The target is deoxyuridine 5'-triphosphate nucleotidohydrolase from Geobacter metallireducens.

Target sequence: MERCVVKVRRVRGGDQNLPCYMTVHAAGMDLCADLVDDLVLNPGERKLVPTGLAIALPDGFEAQIRPRSGLALKHGIALVNSPGTIDPDYRGEIGVILINHGSEPFVVRRGERIAQMVFAPFARAELVEVDELDETARGEGGFGHTGR

Starting antibody Fv, with heavy and light chains each numbered sequentially: VH: EVQLVESGGGLVQPGGSLRLSCAASGFTFSDYLMNWVRQAPGKGLEWVGEIYSDLFGGTTHYAESVKGRFTISRDDSKNSLYLQMNSLKTEDTAVYYCARSKLKLNGFAFYTDGLDPWGQGTTVTVSS VL: DIVMTQTPLSLSVTPGQPASISCKSSQSLVVSKGKSALNWVLQKPGQSPQRLIYESSNRDSGVPDRFSGSGSGTDFTLKISRVEAEDVGVYYCMQSQFPPTFGQGTKLEIK

Folding the sequences together gives this model.
């Protein structure tokens, strides 16, 4: 398992818990809502939920924000601004736009786990233009023309 | 024409309370974040706090110097922003401005395009 | 909080001459390619503040083209190509991530 040091800052100070991995082998950390008061998300509504956190990525790494599957399954909660990456140079607060596709109101509480953040190494592609691409391992006869 | 007009300033003793109002016109108030900024006599500008529009959760945030003593609220049906100030101290003496900001989004990044417009300000004096 | 440091704190300029104000942030203000959350605000004597520049280089409507903003990341500059008498006041840089913070201000005076 490759490790990287990611600097994190509490944007407004305060006592927000830092993200942690929920299990030893978890791929992502839970991001929590940085709210003063509960936020009600009625069916069809979307609202910005701040995390109170900013990060600094080391060279060669990206961060992605993903939905929590439990919120999606149980309550129909999705992320409007996902999938996406955090720009490498961004040092400001990470915000999550939640939408309620469910049929009942959902209450986001202070400290509620609202999204998952995943860190991964990435490759920078060098594109080389060619006239033809190599055939796949599936073979030449894998897609015939029916003659119609 | 976009306008913000503050009111409610005055003289108050330390430990007292005061409520400021900001009347907005010329724009869809419910679409914007609203801010309070203050300026002590002869000093620079100091952000006091913000309140998000209801579309963005209606959350509030405060400068540490006022947290627990000041409360920001808004009434979108009246196009009005409020600042309730309790347990006032002499260092709260300042001109208080309301100011509008627009939320900007880029993926998971959010920020504002600054503060525009600003109101004319209302003066709060906390003195024995 | 993000610390904003302005230089100089005071500037005395002969009318018609250029002026330049520097602003440095304690962390990067980049929000997207070519955009930084950095604003310039002017407070004329006896008046409330007014925004001049947003997103580091965008002039507000009605701001004369002799004002220009430049820079990215942590280093920003406001330039006035030819200072006029109406330009006197205190200039603040301001970062508009959360929470917003201001520089100390630069007082511009006419010689």
């Amino acid at each position: 398992m490759e490790r990287c040091v990611v600097k994190v800052r509490r944007v407004r100070g305060g006592d927000q818990n830092l993200p942690c991995y929920m299990t030893v082998h978890a791929a992502g950390m839970d991001l929590c809502a940085d709210l003063v008061d509960d936020l009600v998300l009625n069916p069809g509504e979307r609202k910005l939920v701040p995390t109170g956190l900013a990060i600094a990525l080391p060279d060669g790494f990206e961060a992605q924000i993903r939905p929590r599957s439990g919120l999606a399954l149980k309550h129909g909660i999705a992320l409007v601004n996902s999938p996406g990456t955090i720009d490498p140079d961004y040092r400001g607060e990470i915000g999550v736009i939640l939408i309620n596709h469910g049929s009942e109101p959902f209450v986001v509480r202070r400290g509620e786990r609202i999204a998952q953040m995943v860190f991964a190494p990435f490759a920078r592609a060098e594109l080389v233009e060619v006239d033809e691409l190599d055939e796949t391992a599936r073979g030449e006869g894998g897609f015939g023309h029916t003659g119609r | 024409e976009v306008q913000l007009v503050e009111s409610g300033g005055g003289l108050v003793q330390p430990g007292g309370s005061l409520r400021l109002s900001c009347a907005a016109s010329g724009f869809t108030f419910s679409d914007y974040l609203m801010n309070w900024v203050r300026q002590a006599p002869g000093k620079g500008l100091e952000w006091v706090g913000e309140i998000y529009s209801d579309l963005f959760g209606g959350t509030t945030h405060y400068a540490e110097s006022v947290k627990g003593r000041f409360t920001i609220s808004r009434d979108d049906s009246k196009n009005s922003l409020y600042l309730q100030m309790n347990s006032l101290k002499t260092e709260d003496t300042a001109v208080y401005y309301c100011a509008r900001s627009k939320l900007k989004l880029n993926g998971f990044a959010f920020y504002t395009d600054g503060l525009d417009p600003w109101g004319q300000g209302t003066t709060v004096t906390v003195s024995s | 909080d993000i610390v904003m440091t302005q230089t100089p704190l005071s500037l005395s300029v002969t009318p018609g001459q250029p002026a330049s104000i520097s602003c440095k942030s304690s962390q990067s203000l980049v929000v997207s390619k070519g955009k930084s959350a950095l604003n310039w605000v002017l407070q004329k004597p006896g008046q409330s503040p007014q925004r001049l520049i947003y997103e580091s280089s965008n002039r507000d409507s009605g701001v004369p083209d002799r004002f220009s903003g430049s820079g990215s990341g942590t280093d920003f500059t406001l330039k006035i190509s030819r200072v006029e008498a109406e330009d006197v006041g205190v200039y603040y840089c301001m970062q508009s991530q959360f929470p917003p913070t201001f520089g100390q201000g630069t007082k511009l005076e006419i010689k």

All structures and effects on binding described here are computed predictions, not laboratory measurements.

## Variant 1

Problem: With the starting design as the reference, what does heavy A109V in CDR-H3 do?

Solution: It is predicted to boost binding and becomes the reference. Alanine rests against target Y90, whereas valine meets target I86 and G92, probably filling that space better. Neighbouring heavy F110 trades its backbone hydrogen bond to target Y90 for one with E93.

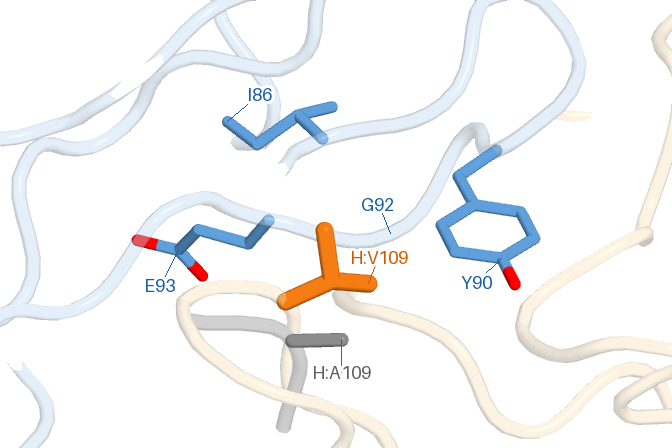
Heavy A109V, with the old side chain gray, the new one orange, and target I86, Y90, G92 and E93 blue. Throughout, dashed lines are the polar contacts of just the one model drawn; the discussion ignores those that don't recur across predictions.

## Variant 2

Problem: How does light Q97E in CDR-L3 fare?

Solution: It is level by the score, so the reference stays. Glutamine only grazes the target, while glutamate forms a salt bridge with target R9 and lies against R91. The cost of desolvating the charges may offset their attraction.

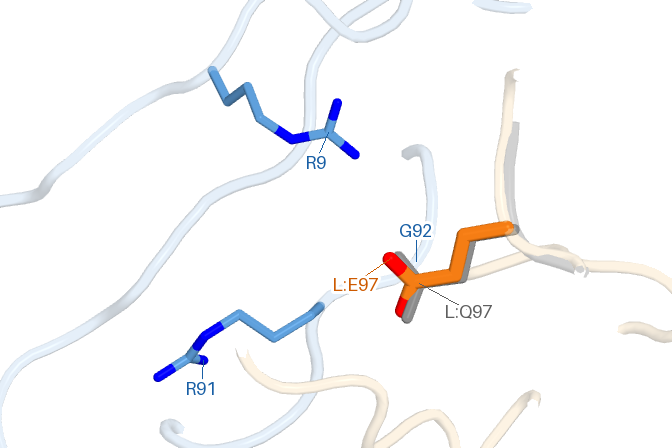
Light Q97E beside target R9, R91 and G92.

## Variant 3

Problem: What follows from combining light S28Q and V30E in CDR-L1 with light F98L in CDR-L3?

Solution: The combination is predicted to diminish binding and is dropped. Light V30 sits against target D89 and Y90 and shares a backbone hydrogen bond with R91; glutamate scarcely reaches them. The other changed positions make only faint contact before and after. V30E is thus a plausible cause, though no variant isolates it.

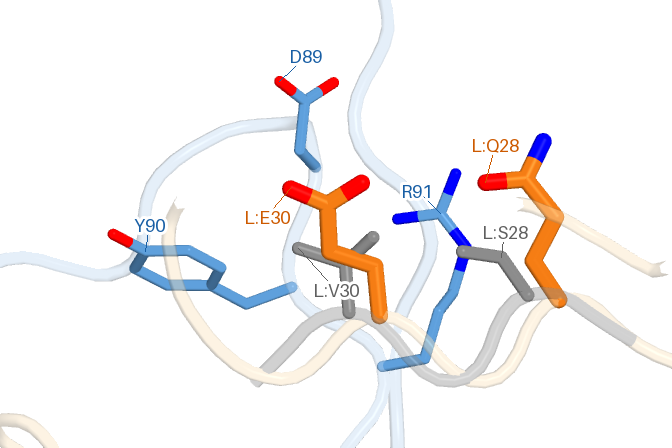
Light V30E and S28Q near target D89, Y90 and R91.

## Variant 4

Problem: What is the effect of heavy L55F in CDR-H2?

Solution: Predicted binding hardly moves, and the reference keeps leucine. Both side chains lean on target R46, and the ring finds no additional partner.

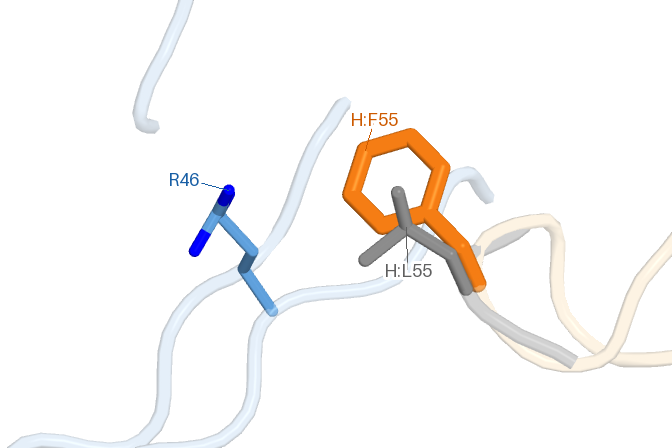
Heavy L55F beside target R46.

## Variant 5

Problem: How does heavy G57W in CDR-H2 fare together with heavy N106G and V109D in CDR-H3?

Solution: This variant is far inferior by the score and is discarded. Its placement on the target is too uncertain to read new contacts. In the reference, heavy G57 skims target L39 and K47, heavy N106 hydrogen-bonds to target Y90, and heavy V109 meets target I86 and G92. Crowding, a lost hydrogen bond or a buried charge could each contribute.

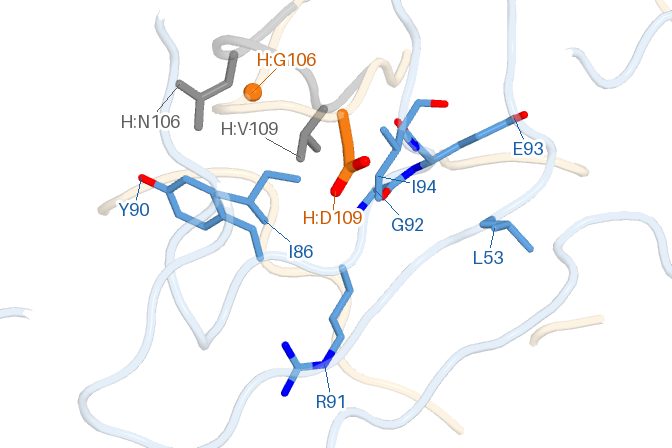
Heavy V109D and N106G laid onto the reference's pose, near target I86, Y90 and G92.

## Variant 6

Problem: What does heavy Y52I in CDR-H2 do?

Solution: By the score it is comparable, and it is not adopted. Either residue merely brushes target L48, suggesting a peripheral position.

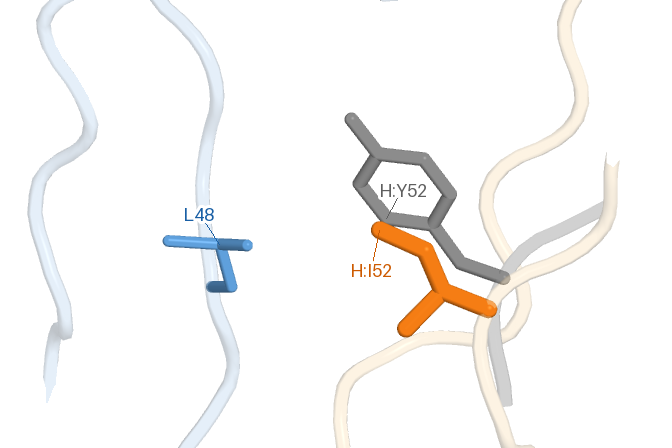
Heavy Y52I near target L48.

## Variant 7

Problem: How does heavy F110W in CDR-H3 compare with the reference?

Solution: The change is predicted to diminish binding, so phenylalanine stays. Tryptophan retains target L48, P50 and G95 and the backbone hydrogen bond with E93. It adds target V49 but loses packing against E93 and I94, so the larger ring seems to fit less well.

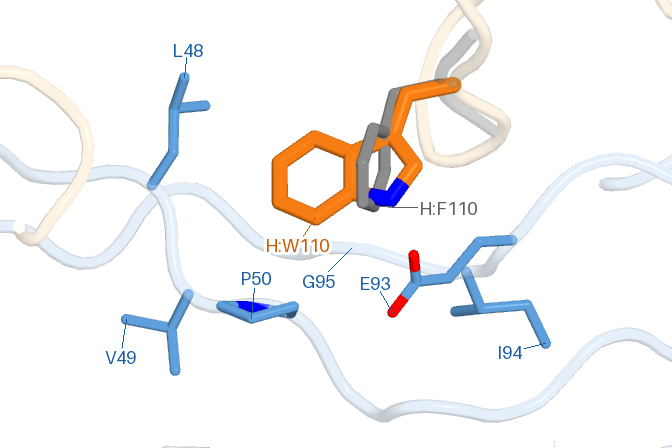
Heavy F110W among target L48, V49, P50, E93, I94 and G95.

## Variant 8

Problem: What happens with heavy V109L in CDR-H3?

Solution: Predicted binding is about unchanged, and valine remains. Leucine keeps target I86 and exchanges G92 for Y90 and I94, while heavy F108 loses target I86 and light V30 loses target D89. The gains and losses may cancel.

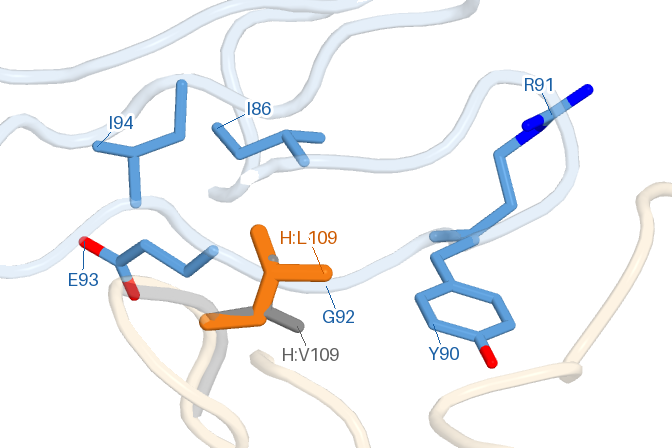
Heavy V109L among target I86, Y90, G92 and I94.

## Variant 9

Problem: What is the effect of heavy F56M in CDR-H2?

Solution: Superior by the score, this variant becomes the reference. Both residues contact target L48, but flexible methionine may let the loop settle closer. Heavy D54 gains a backbone hydrogen bond to target K47, and heavy L55 now touches that lysine and pairs its backbone with target L48.

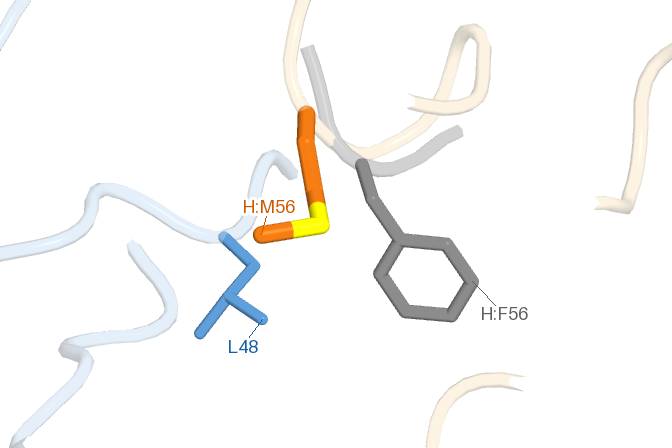
Heavy F56M beside target L48.

## Variant 10

Problem: How does the charge reversal heavy D54K in CDR-H2 fare?

Solution: It roughly ties by the score, leaving the reference in place. The salt bridge with target K47 disappears while the backbone hydrogen bond persists, suggesting that the charge pair contributes little.

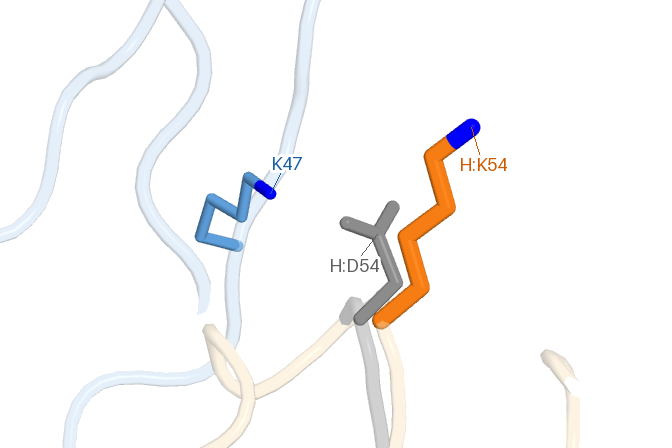
Heavy D54K beside target K47.

## Variant 11

Problem: What follows from heavy D54K and L55I in CDR-H2 plus heavy G107R in CDR-H3?

Solution: Together they are predicted to diminish binding, and none is kept. Lysine again forfeits the salt bridge with target K47, and isoleucine loses packing against target L48 while keeping the backbone bond. Arginine adds a hydrogen bond to target T85 and a salt bridge with D87, yet replacing glycine may strain the loop. Since D54K alone is neutral, suspicion falls on the other changes or the combination.

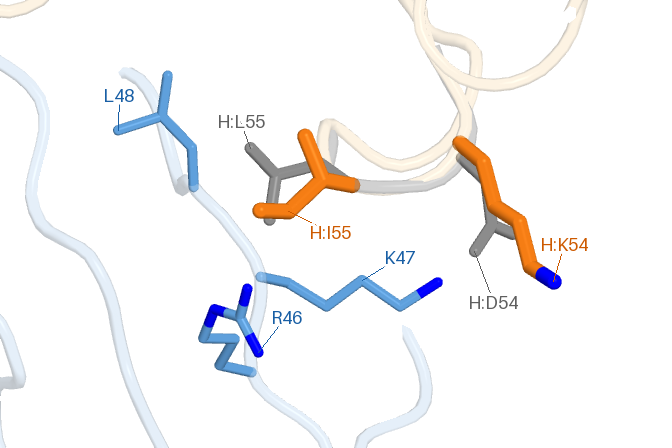
Heavy L55I and D54K near target R46, K47 and L48.

## Variant 12

Problem: What follows from heavy L55F in CDR-H2, heavy F108I in CDR-H3 and light P99L in CDR-L3?

Solution: The set is predicted to boost binding and becomes the reference. Heavy F55 extends its contacts to target I97. Heavy I108 keeps target I65, N81, G84 and I86, gives up S82, and adds packing against G95 and V96. Light L99 settles against target R12, which proline hardly reaches. Broader packing may explain the gain, but no single change can be credited, and L55F alone is neutral on an earlier reference.

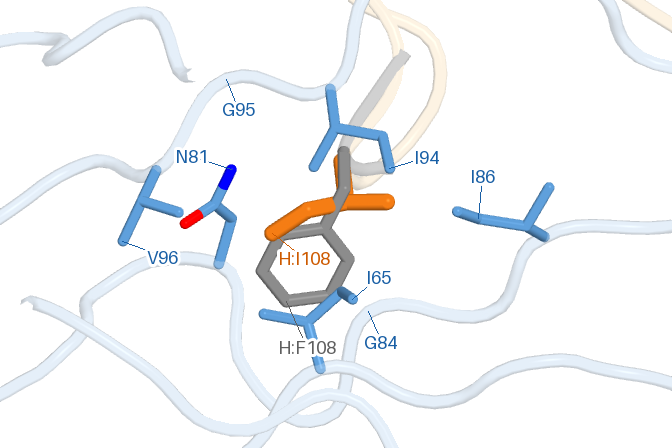
Heavy F108I among target I65, N81, G84, I86, G95 and V96.

## Variant 13

Problem: What does light S32A in CDR-L1 do?

Solution: Predicted binding holds steady, and serine is retained. Both residues only skim target Y90, so the hydroxyl appears dispensable.

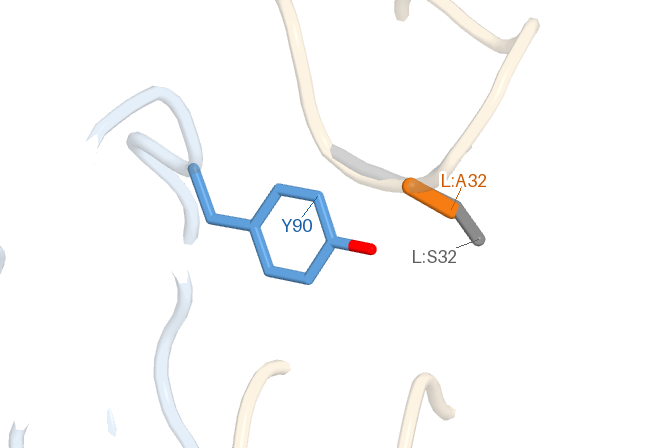
Light S32A near target Y90.

## Variant 14

Problem: How do heavy V109L and F110W in CDR-H3 fare with light S28T in CDR-L1?

Solution: They are predicted to diminish binding sharply, and the reference stands. Leucine adds target Y90 and I94, and threonine closes on target R91. However, tryptophan loses packing against target P50, E93 and I94, and heavy F55 loses it against target L48 and I97. F110W is inferior by the score on its own, and enlarging its neighbour may worsen the fit.

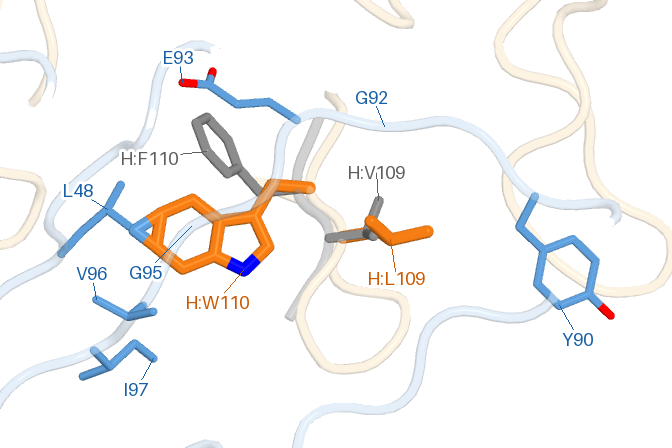
Heavy F110W and V109L near target L48, Y90, G92, E93 and G95.

## The resulting design

Variant 12 is the best overall and far superior to the start by the score. It carries heavy L55F, F56M, F108I and A109V, and light P99L.

Final sequence: VH: EVQLVESGGGLVQPGGSLRLSCAASGFTFSDYLMNWVRQAPGKGLEWVGEIYSDFMGGTTHYAESVKGRFTISRDDSKNSLYLQMNSLKTEDTAVYYCARSKLKLNGIVFYTDGLDPWGQGTTVTVSS VL: DIVMTQTPLSLSVTPGQPASISCKSSQSLVVSKGKSALNWVLQKPGQSPQRLIYESSNRDSGVPDRFSGSGSGTDFTLKISRVEAEDVGVYYCMQSQFLPTFGQGTKLEIK

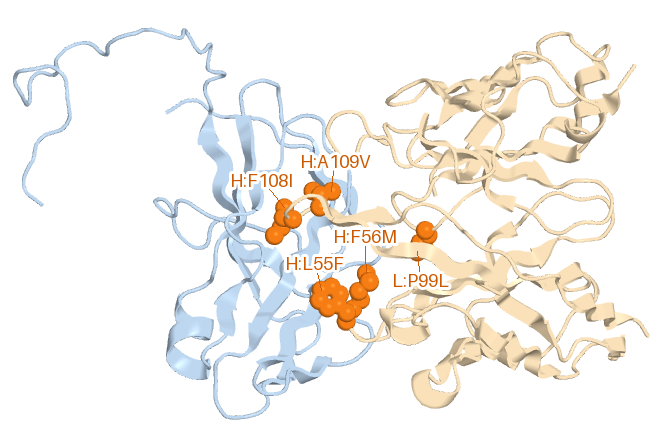
The final complex, with the target pale blue, the binder pale orange and side chains that differ from the start as orange spheres.

The predictions favor a hydrophobic CDR-H3 whose backbone bonds to the target strand at E93 and G95: isoleucine at heavy 108, valine at 109 (leucine is tolerated alone) and phenylalanine at 110. Against target R46 to L48, they favor phenylalanine or leucine at heavy 55 and methionine at 56. Light V30 holds the target loop from D89 to R91, and light L99 rests on target R12.

Salt bridges at heavy 54 and light 97 bring little predicted benefit. Tryptophan at heavy 110 is best avoided, as are charged residues at heavy 107, heavy 109 and light 30, although the evidence against those charges comes only from combined changes.